Designing a minibinder against the heme oxygenase HutZ

The target is HutZ, a heme oxygenase from Chloroflexota. The sequence used here may be a single domain of the protein.

Target sequence: MDAQSQQTLDQMIRTQRVASLGTLRDGAPFVSMTLFAAAADFSAFYILASRLAQHTQDLARDARVSLMIAETDANVADPQQLARVSMRCEIAVVPREANEYANARALYLTKFPQAEFLFGLGDFSLYRITPRAARFVAGFAKAFDLSANDLRQASKPAR

Starting binder, 64 residues: SREERAREAARLIEEIIDLVQNDPSISAEDKAQARVLFEEAMLSPGHPVSLLRRALRILERGRR

Folding the sequences together gives this model.
């Protein structure tokens, strides 16, 4: 993947606040919106979700999820030029006792500081979304099939 | 203040969750309406108290 496309992917993942989350309900797809925060190396994407939310009920029954992050459409001339990445993932709860929890919480709160009180509510849980493969479209006629390792490489600064 | 809004949001969230999950007198339709407003509030980084108050009013009205 060329350096410009890598920079587009990196900036999109770091700057966008909302993603489309795909879950399975009895084998049928459901799509919802969620806030998310990416680990610095793109190895994980964290969401904070209430048990009340529909997608939380779905992911508890089937851990296979998808996550799509896209540029905001601000009346662009051709929607095909909007950058987007669609990831096939697995999701799991991050238990409060896990070594990962403190760092994931801090990462999430750096992006969404007003969410701090939600971590004190017993109904909310932090979830790790782990990408296994992705399809990235950087713009017109620029599409890439990425492995999880390719995503991690895209997070690294160029030398 | 930001701290006051967070305390109020937390109170509202806990009450909404309790009513949706535990109060059988509230109709499924009213619970679904409140859930929509709750989910909208969760998408906003500020978790707006106005949406949460509106969700709670739907649930409390439906307890009759």
């Amino acid at each position: 993947m060329d350096a410009q496309s890598q920079q587009t992917l990196d900036q999109m993942i770091r700057t966008q606040r909302v993603a489309s989350l795909g879950t399975l309900r009895d084998g049928a797809p459901f799509v919802s919106m969620t806030l998310f925060a990416a680990a610095a190396d793109f190895s994980a994407f964290y969401i904070l979700a209430s048990r009340l939310a529909q997608h939380t009920q779905d992911l508890a029954r089937d851990a296979r999820v998808s996550l799509m992050i896209a540029e905001t459409d601000a009346n662009v001339a051709d929607p095909q030029q909007l950058a987007r990445v669609s990831m096939r993932c697995e999701i799991a709860v991050v238990p409060r006792e896990a070594n990962e929890y403190a760092n994931a919480r801090a990462l999430y709160l750096t992006k969404f500081p007003q969410a701090e009180f939600l971590f004190g509510l017993g109904d909310f849980s932090l979830y790790r979304i782990t990408p296994r493969a992705a399809r990235f479209v950087a713009g017109f006629a620029k599409a890439f099939d990425l492995s999880a390792n390719d995503l991690r490489q895209a997070s690294k600064p160029a030398r | 203040s930001r701290e006051e809004r967070a305390r109020e949001a937390a109170r509202l969230i806990e009450e909404i969750i309790d009513l949706v999950q535990n109060d059988p007198s509230i109709s499924a339709e009213d619970k679904a309406q409140a859930r929509v407003l709750f989910e909208e509030a969760m998408l906003s980084p500020g978790h707006p108290v106005s949406l949460l108050r509106r969700a709670l009013r739907i649930l409390e009205r439906g307890r009759r």

The site on the target includes the hydrophobic residues F112, F117, L118, L121 and F124, the acidic D123, a stretch from S50 to Q54, and strand residues around M33. The binder faces it with two helices and the loop after the second. All structures and outcomes are computed rather than measured, and each change in binding reflects how a structure prediction model rates that variant's interface. Every mutant is built on and compared with the reference, the best design so far.

Binder A10, in the first helix, rests against target F117. What does A10R do?

Prediction: Binding is weaker in the model, and the starting design remains the reference. The arginine cannot be placed with confidence, so its contacts are unknown. A long, charged side chain probably suits this spot beside a phenyl ring less well than a methyl group does.

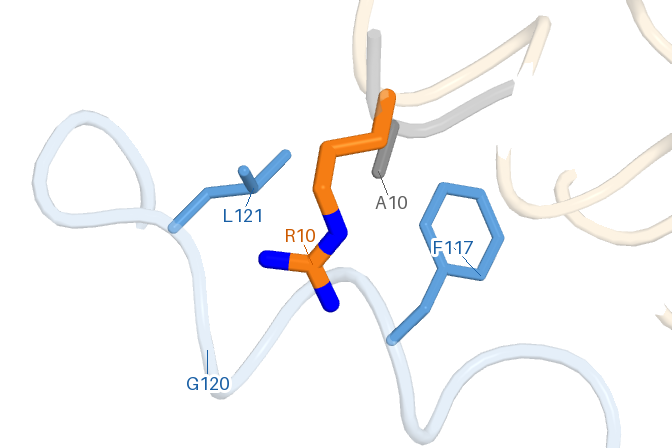
A10R near target F117, G120 and L121, with the old side chain in gray, the new one in orange and target residues in blue. Dashes in these pictures mark polar contacts in a single prediction; the discussion ignores those that don't recur across predictions.

In the binder's loop, P45 touches target F112. How does P45Y fare?

Prediction: Predicted binding is essentially unchanged, so proline stays. The tyrosine keeps target F112, reaches R17 and hydrogen bonds to the K111 backbone, while binder H47 loses target F117 and L118. The gains and losses may cancel.

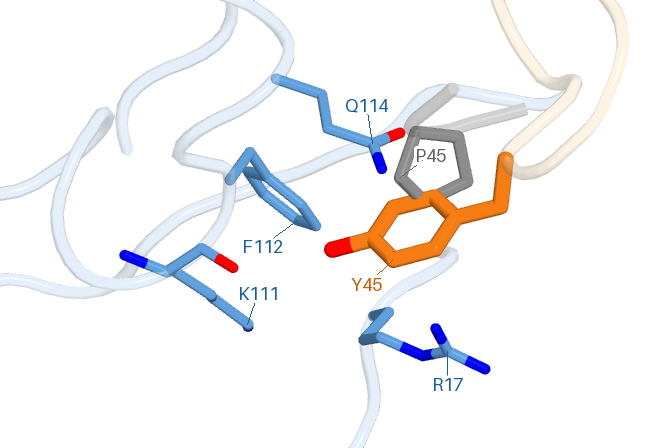
P45Y with target R17, K111, F112 and Q114.

Binder Q21, in the first helix, only grazes target R51, while binder H47, in the loop, lies against target F117 and L118. What follows from Q21Y with H47I?

Prediction: Predicted binding is stronger, and this mutant becomes the reference. Y21 hydrogen bonds to the backbone of target R51, and I47 meets target Q114 and F117. Binder F38 gains target F124, although binder A10 loses target F117 and binder G46 loses its backbone hydrogen bond to target Q114. A new polar anchor and a more hydrophobic loop could both help, but their shares cannot be separated.

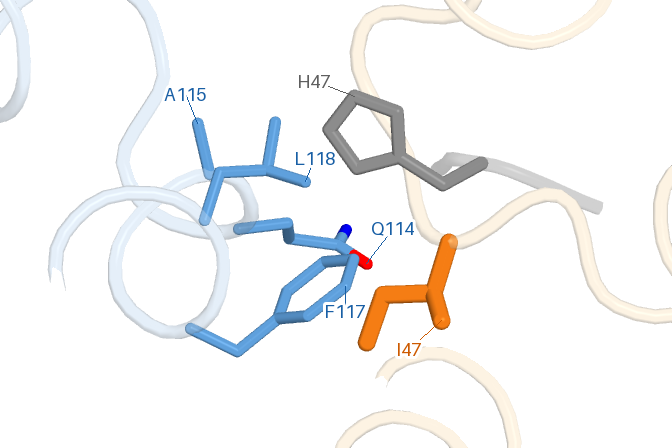
H47I with target Q114, A115, F117 and L118.

Binder E14, in the first helix, leans on target L121, and binder I47 on target Q114 and F117. What happens with E14D and I47W?

Prediction: The pair makes predicted binding much weaker and is dropped. W47 touches target Q114, A115, F117 and L118 and hydrogen bonds to the Q114 backbone, and binder A10 regains target F117. D14, however, hardly reaches target L121. The shorter acid, the bulky indole or both may be responsible, and the added contacts do not compensate.

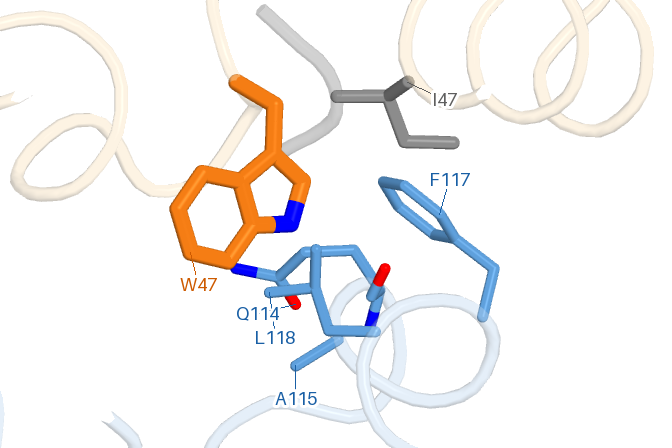
I47W with target Q114, A115, F117 and L118.

In the second helix, binder E39 contacts target A53 and hydrogen bonds to the Q54 backbone. What is the effect of E39W?

Prediction: Predicted binding is far weaker, so glutamate stays. The model gives no reliable placement for the tryptophan. Its ring cannot accept a hydrogen bond as a carboxylate does, and may also be too large here.

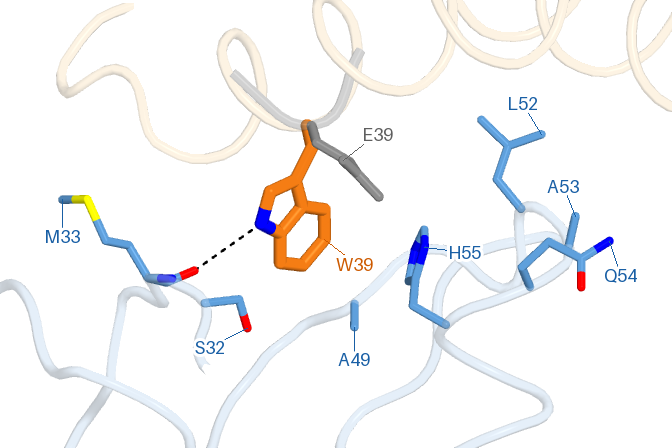
E39W with target residues including M33, A53, Q54 and H55.

Binder G46, in the loop, makes only glancing contact with target Q114. How does G46A compare?

Prediction: The edit strengthens predicted binding and joins the reference. A46 still only brushes target Q114, so direct contact does not explain the gain. Binder A10 regains target F117, and binder I47 trades target Q114 for L118. Alanine is less flexible than glycine and may steady the loop.

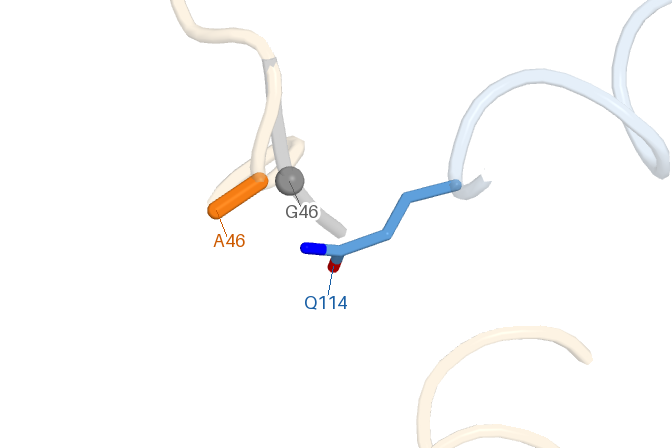
G46A beside target Q114.

Binder A6 and A10, a turn apart in the first helix, both touch target F117. What do A6I and A10T do together?

Prediction: Predicted binding weakens, and both alanines stay. I6 keeps target F117, but T10 scarcely touches F117 or L121. These beta-branched residues may fit the ring less closely or favor the helix less than alanine does.

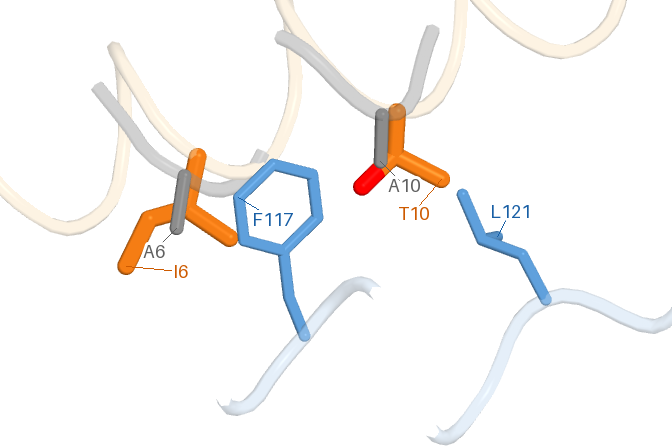
A6I and A10T with target F117 and L121.

Binder M42, in the second helix, sits against target F124. What comes of M42R?

Prediction: Much weaker binding is predicted, and methionine is retained. The arginine has no dependable modelled position. Putting a charge where a flexible, nonpolar chain met an aromatic ring is a likely cost.

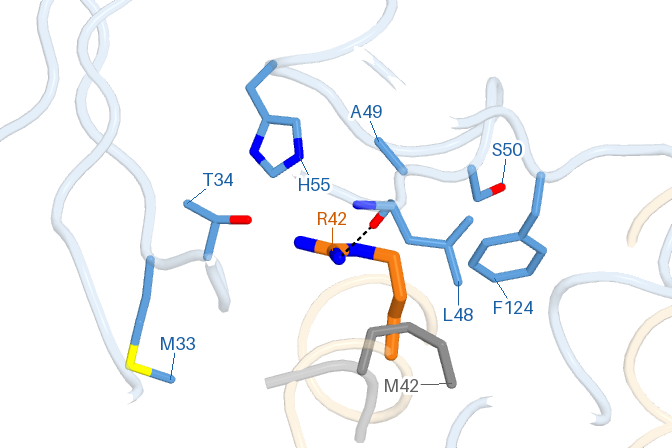
M42R with target residues including M33, T34, S50 and F124.

Binder R35, also in the second helix, lies along target L52. How does R35A fare?

Prediction: Predicted binding becomes far weaker, so arginine stays. A35 barely reaches target L52, suggesting that the long side chain supplies useful packing despite its charged tip.

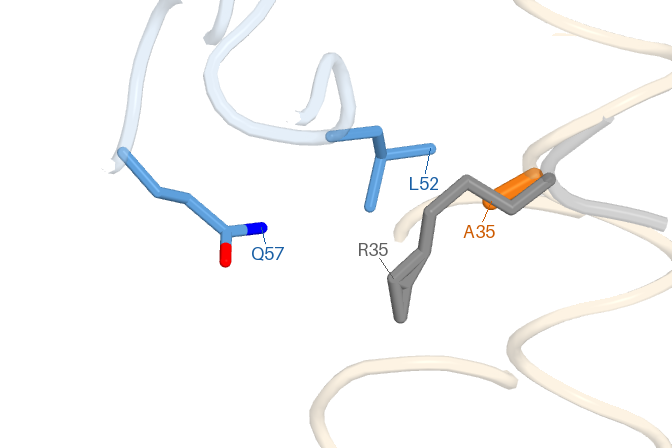
R35A with target L52 and Q57.

Binder I17, in the first helix, touches target L52 and D123, while binder E39 meets target A53 and hydrogen bonds to the Q54 backbone. What do I17S and E39L bring?

Prediction: Together they greatly weaken predicted binding, and neither is kept. S17 hydrogen bonds to target D123 but gives up L52. L39 keeps target A53 but loses the bond to Q54. Either loss could matter, and the second would fit the result for E39W.

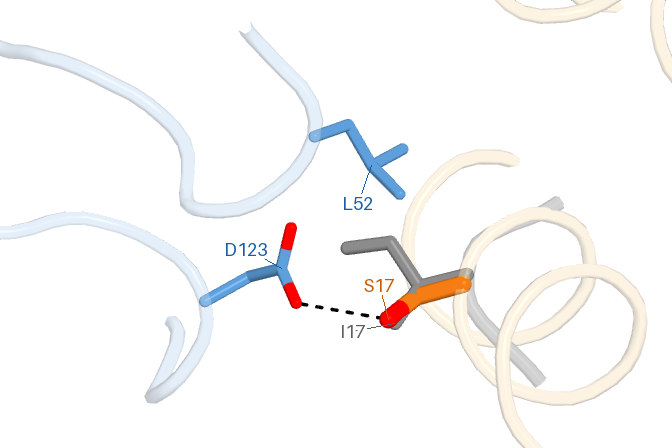
I17S with target L52 and D123.

With binder I17 still against target L52 and D123, what does I17L do?

Prediction: Stronger binding is predicted, and L17 enters the reference. It keeps both target neighbors, while binder Y21 now touches target D123 and hydrogen bonds to it. Moving the side chain's branch outward may let the nearby tyrosine settle while preserving hydrophobic contact.

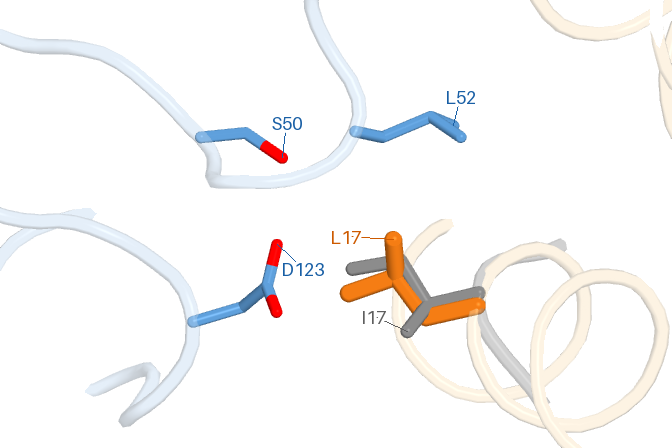
I17L with target S50, L52 and D123.

In the first helix, binder A9 touches target F117 and binder E14 touches target L121. What is the result of A9V with E14L?

Prediction: Predicted binding is much weaker, and the reference stands. Neither new side chain is placed reliably. Valine may crowd target F117, or leucine may be a poor substitute for glutamate, but the pair leaves this unresolved.

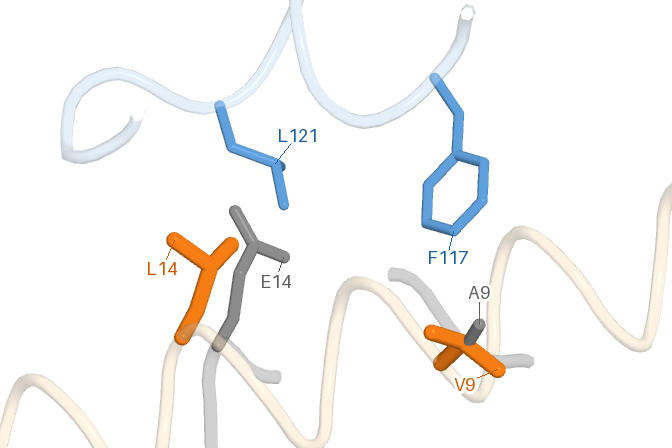
A9V and E14L with target F117 and L121.

Binder A9 contacts target F117. Binder Y21 now hydrogen bonds to the backbone of target L52, and both touches and bonds to D123. How do A9I and Y21M fare?

Prediction: This mutant has far weaker predicted binding and is set aside. I9 retains target F117, but M21 makes no consistent contact. Binder A10 and I13 lose target F117 and binder E14 loses target L121, though the backbone of binder A46 gains a hydrogen bond to target Q114. The missing tyrosine bonds and a helix displaced by isoleucine are both plausible causes.

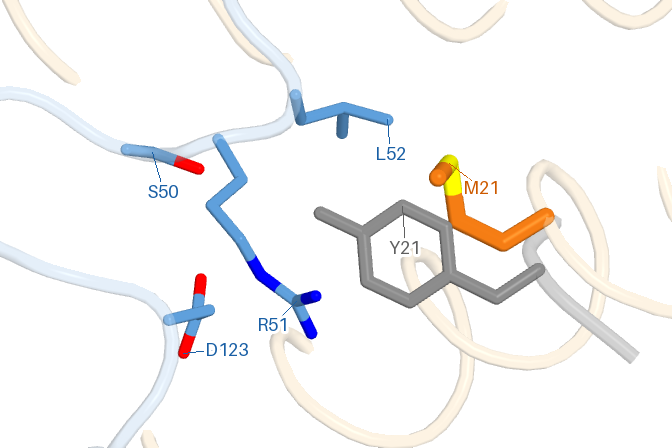
Y21M with target S50, R51, L52 and D123.

Binder E14 meets target L121, and binder V20, further along the same helix, meets target L52. What happens with E14D and V20I?

Prediction: Predicted binding weakens sharply, so both edits are discarded. I20 keeps target L52, D14 only skims target L121, and binder I13 loses target F124. Both mutants containing E14D fare badly, which casts suspicion on the shorter acid without isolating it.

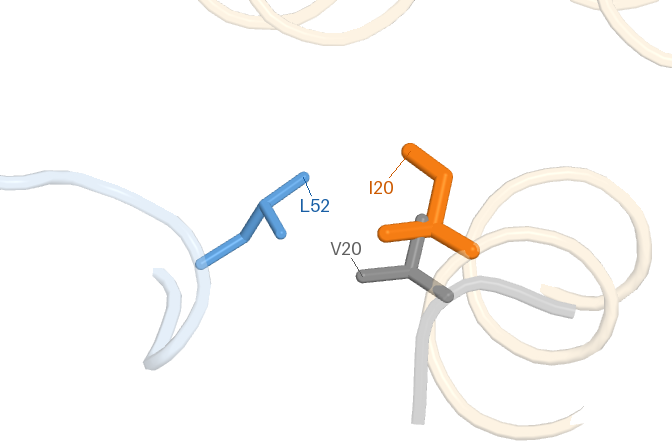
V20I beside target L52.

From the first helix, binder I13 contacts target F117, L121 and F124. From the second, binder F38 contacts target S50, L52 and F124. What follows from I13A with F38L?

Prediction: Binding is expected to be much weaker, and the reference is unchanged. The new contacts cannot be assigned with confidence. Shrinking both side chains probably leaves the hydrophobic center of the interface underfilled.

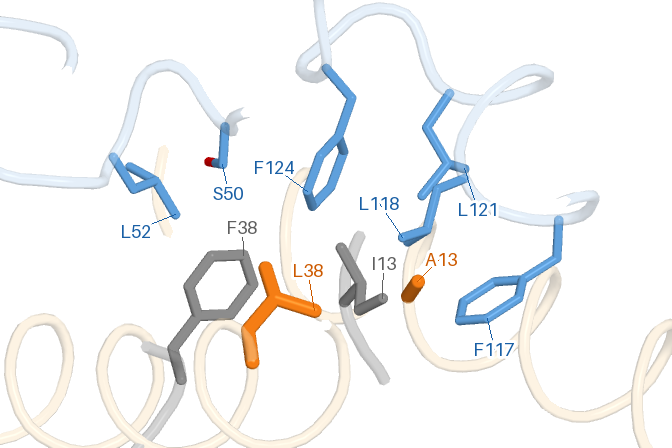
I13A and F38L with target S50, L52, F117, L118, L121 and F124.

Given that binder I13 sits among target F117, L121 and F124, what does I13R do on its own?

Prediction: Predicted binding is far weaker, and isoleucine stays. No trustworthy placement emerges for the arginine. These nonpolar neighbors would probably offer little compensation for burying its charge.

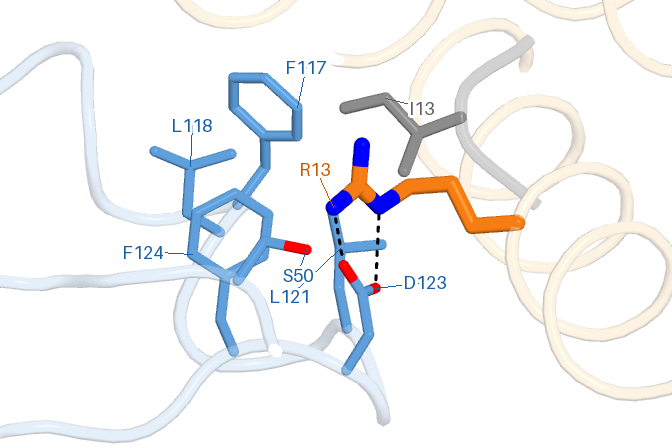
I13R with target residues including F117, L121, D123 and F124.

Binder Y21 rests on target D123 and hydrogen bonds to it and to the L52 backbone. How does Y21R compare?

Prediction: The edit makes predicted binding much weaker and is not kept. Although target D123 might seem a natural partner, the arginine ends up close to target R51. Repulsion between like charges probably adds to the loss of the tyrosine's bonds.

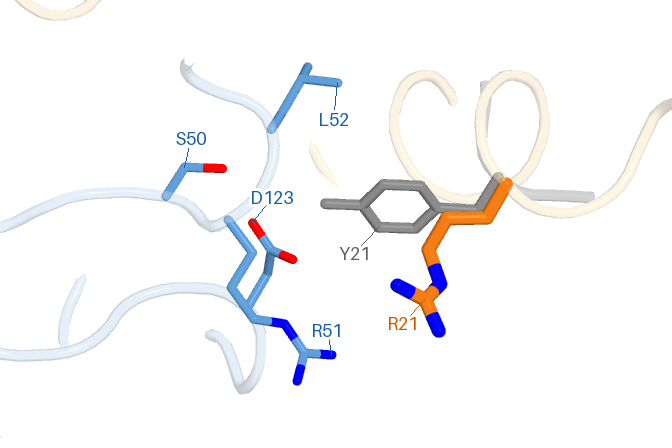
Y21R with target S50, R51, L52 and D123.

Binder R35 lies against target L52. What is the effect of R35M?

Prediction: Far weaker binding is predicted, so arginine remains. M35 still touches target L52, and binder Y21 now packs there too, but binder I13 loses target F124. Since alanine and methionine both fall short, contact with L52 alone seems insufficient. Arginine's charge or reach may matter, though the contacts do not show how.

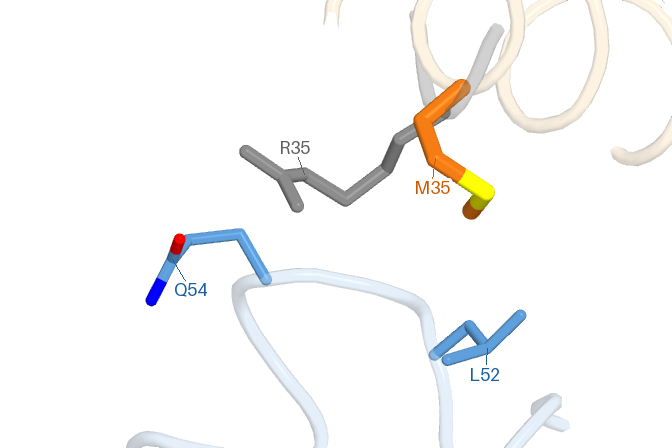
R35M with target L52 and Q54.

Binder I13 nestles against target F117, L121 and F124. What does I13Y do?

Prediction: Predicted binding is much weaker, and the reference holds. The tyrosine's position is uncertain. Taken with the other edits here, this suggests a need for a nonpolar side chain of about isoleucine's size.

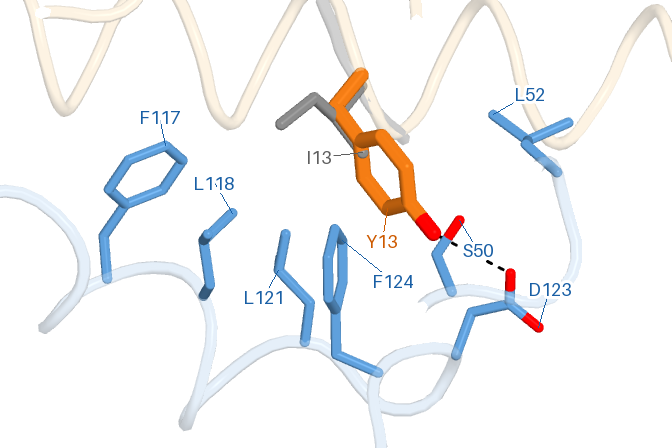
I13Y with target residues including F117, L118, L121 and F124.

The best design overall carries I17L, Q21Y, G46A and H47I. Its interface is modelled with confidence, and its predicted binding is far stronger than that of the starting binder.

Final sequence: SREERAREAARLIEEILDLVYNDPSISAEDKAQARVLFEEAMLSPAIPVSLLRRALRILERGRR

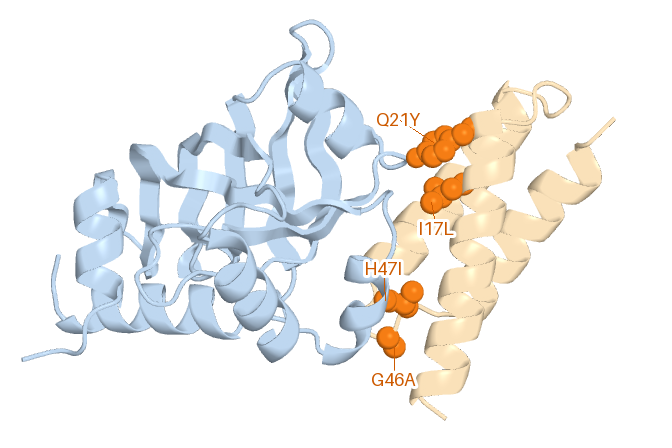
The whole final complex, with the target in pale blue, the binder in pale orange and side chains that differ from the start as orange spheres.

The predictions favor a closely fitted hydrophobic center. Binder I13 meets target F117, L121 and F124, binder F38 meets target S50, L52 and F124, and binder M42 meets target L118 and F124. Arginine at binder position 13 or 42 is strongly disfavored, as is tyrosine at 13. Small residues appear to suit binder positions 6, 9 and 10 against target F117, though only position 10 is edited alone.

Around that center, the predictions favor leucine at binder position 17 and tyrosine at 21, which hydrogen bonds to target D123 and the L52 backbone. They also favor keeping binder R35 against target L52, binder E39 bonded to the backbone of target Q54 and, less certainly, binder E14 beside target L121. In the binder's loop, alanine is preferred to glycine at 46, and isoleucine at 47, introduced together with Y21, covers target F117 and L118. The modelled results argue against placing a positive charge near target R51, giving up the hydrogen bonds to the target's L52 and Q54 backbone, or adding bulk merely to make more contacts.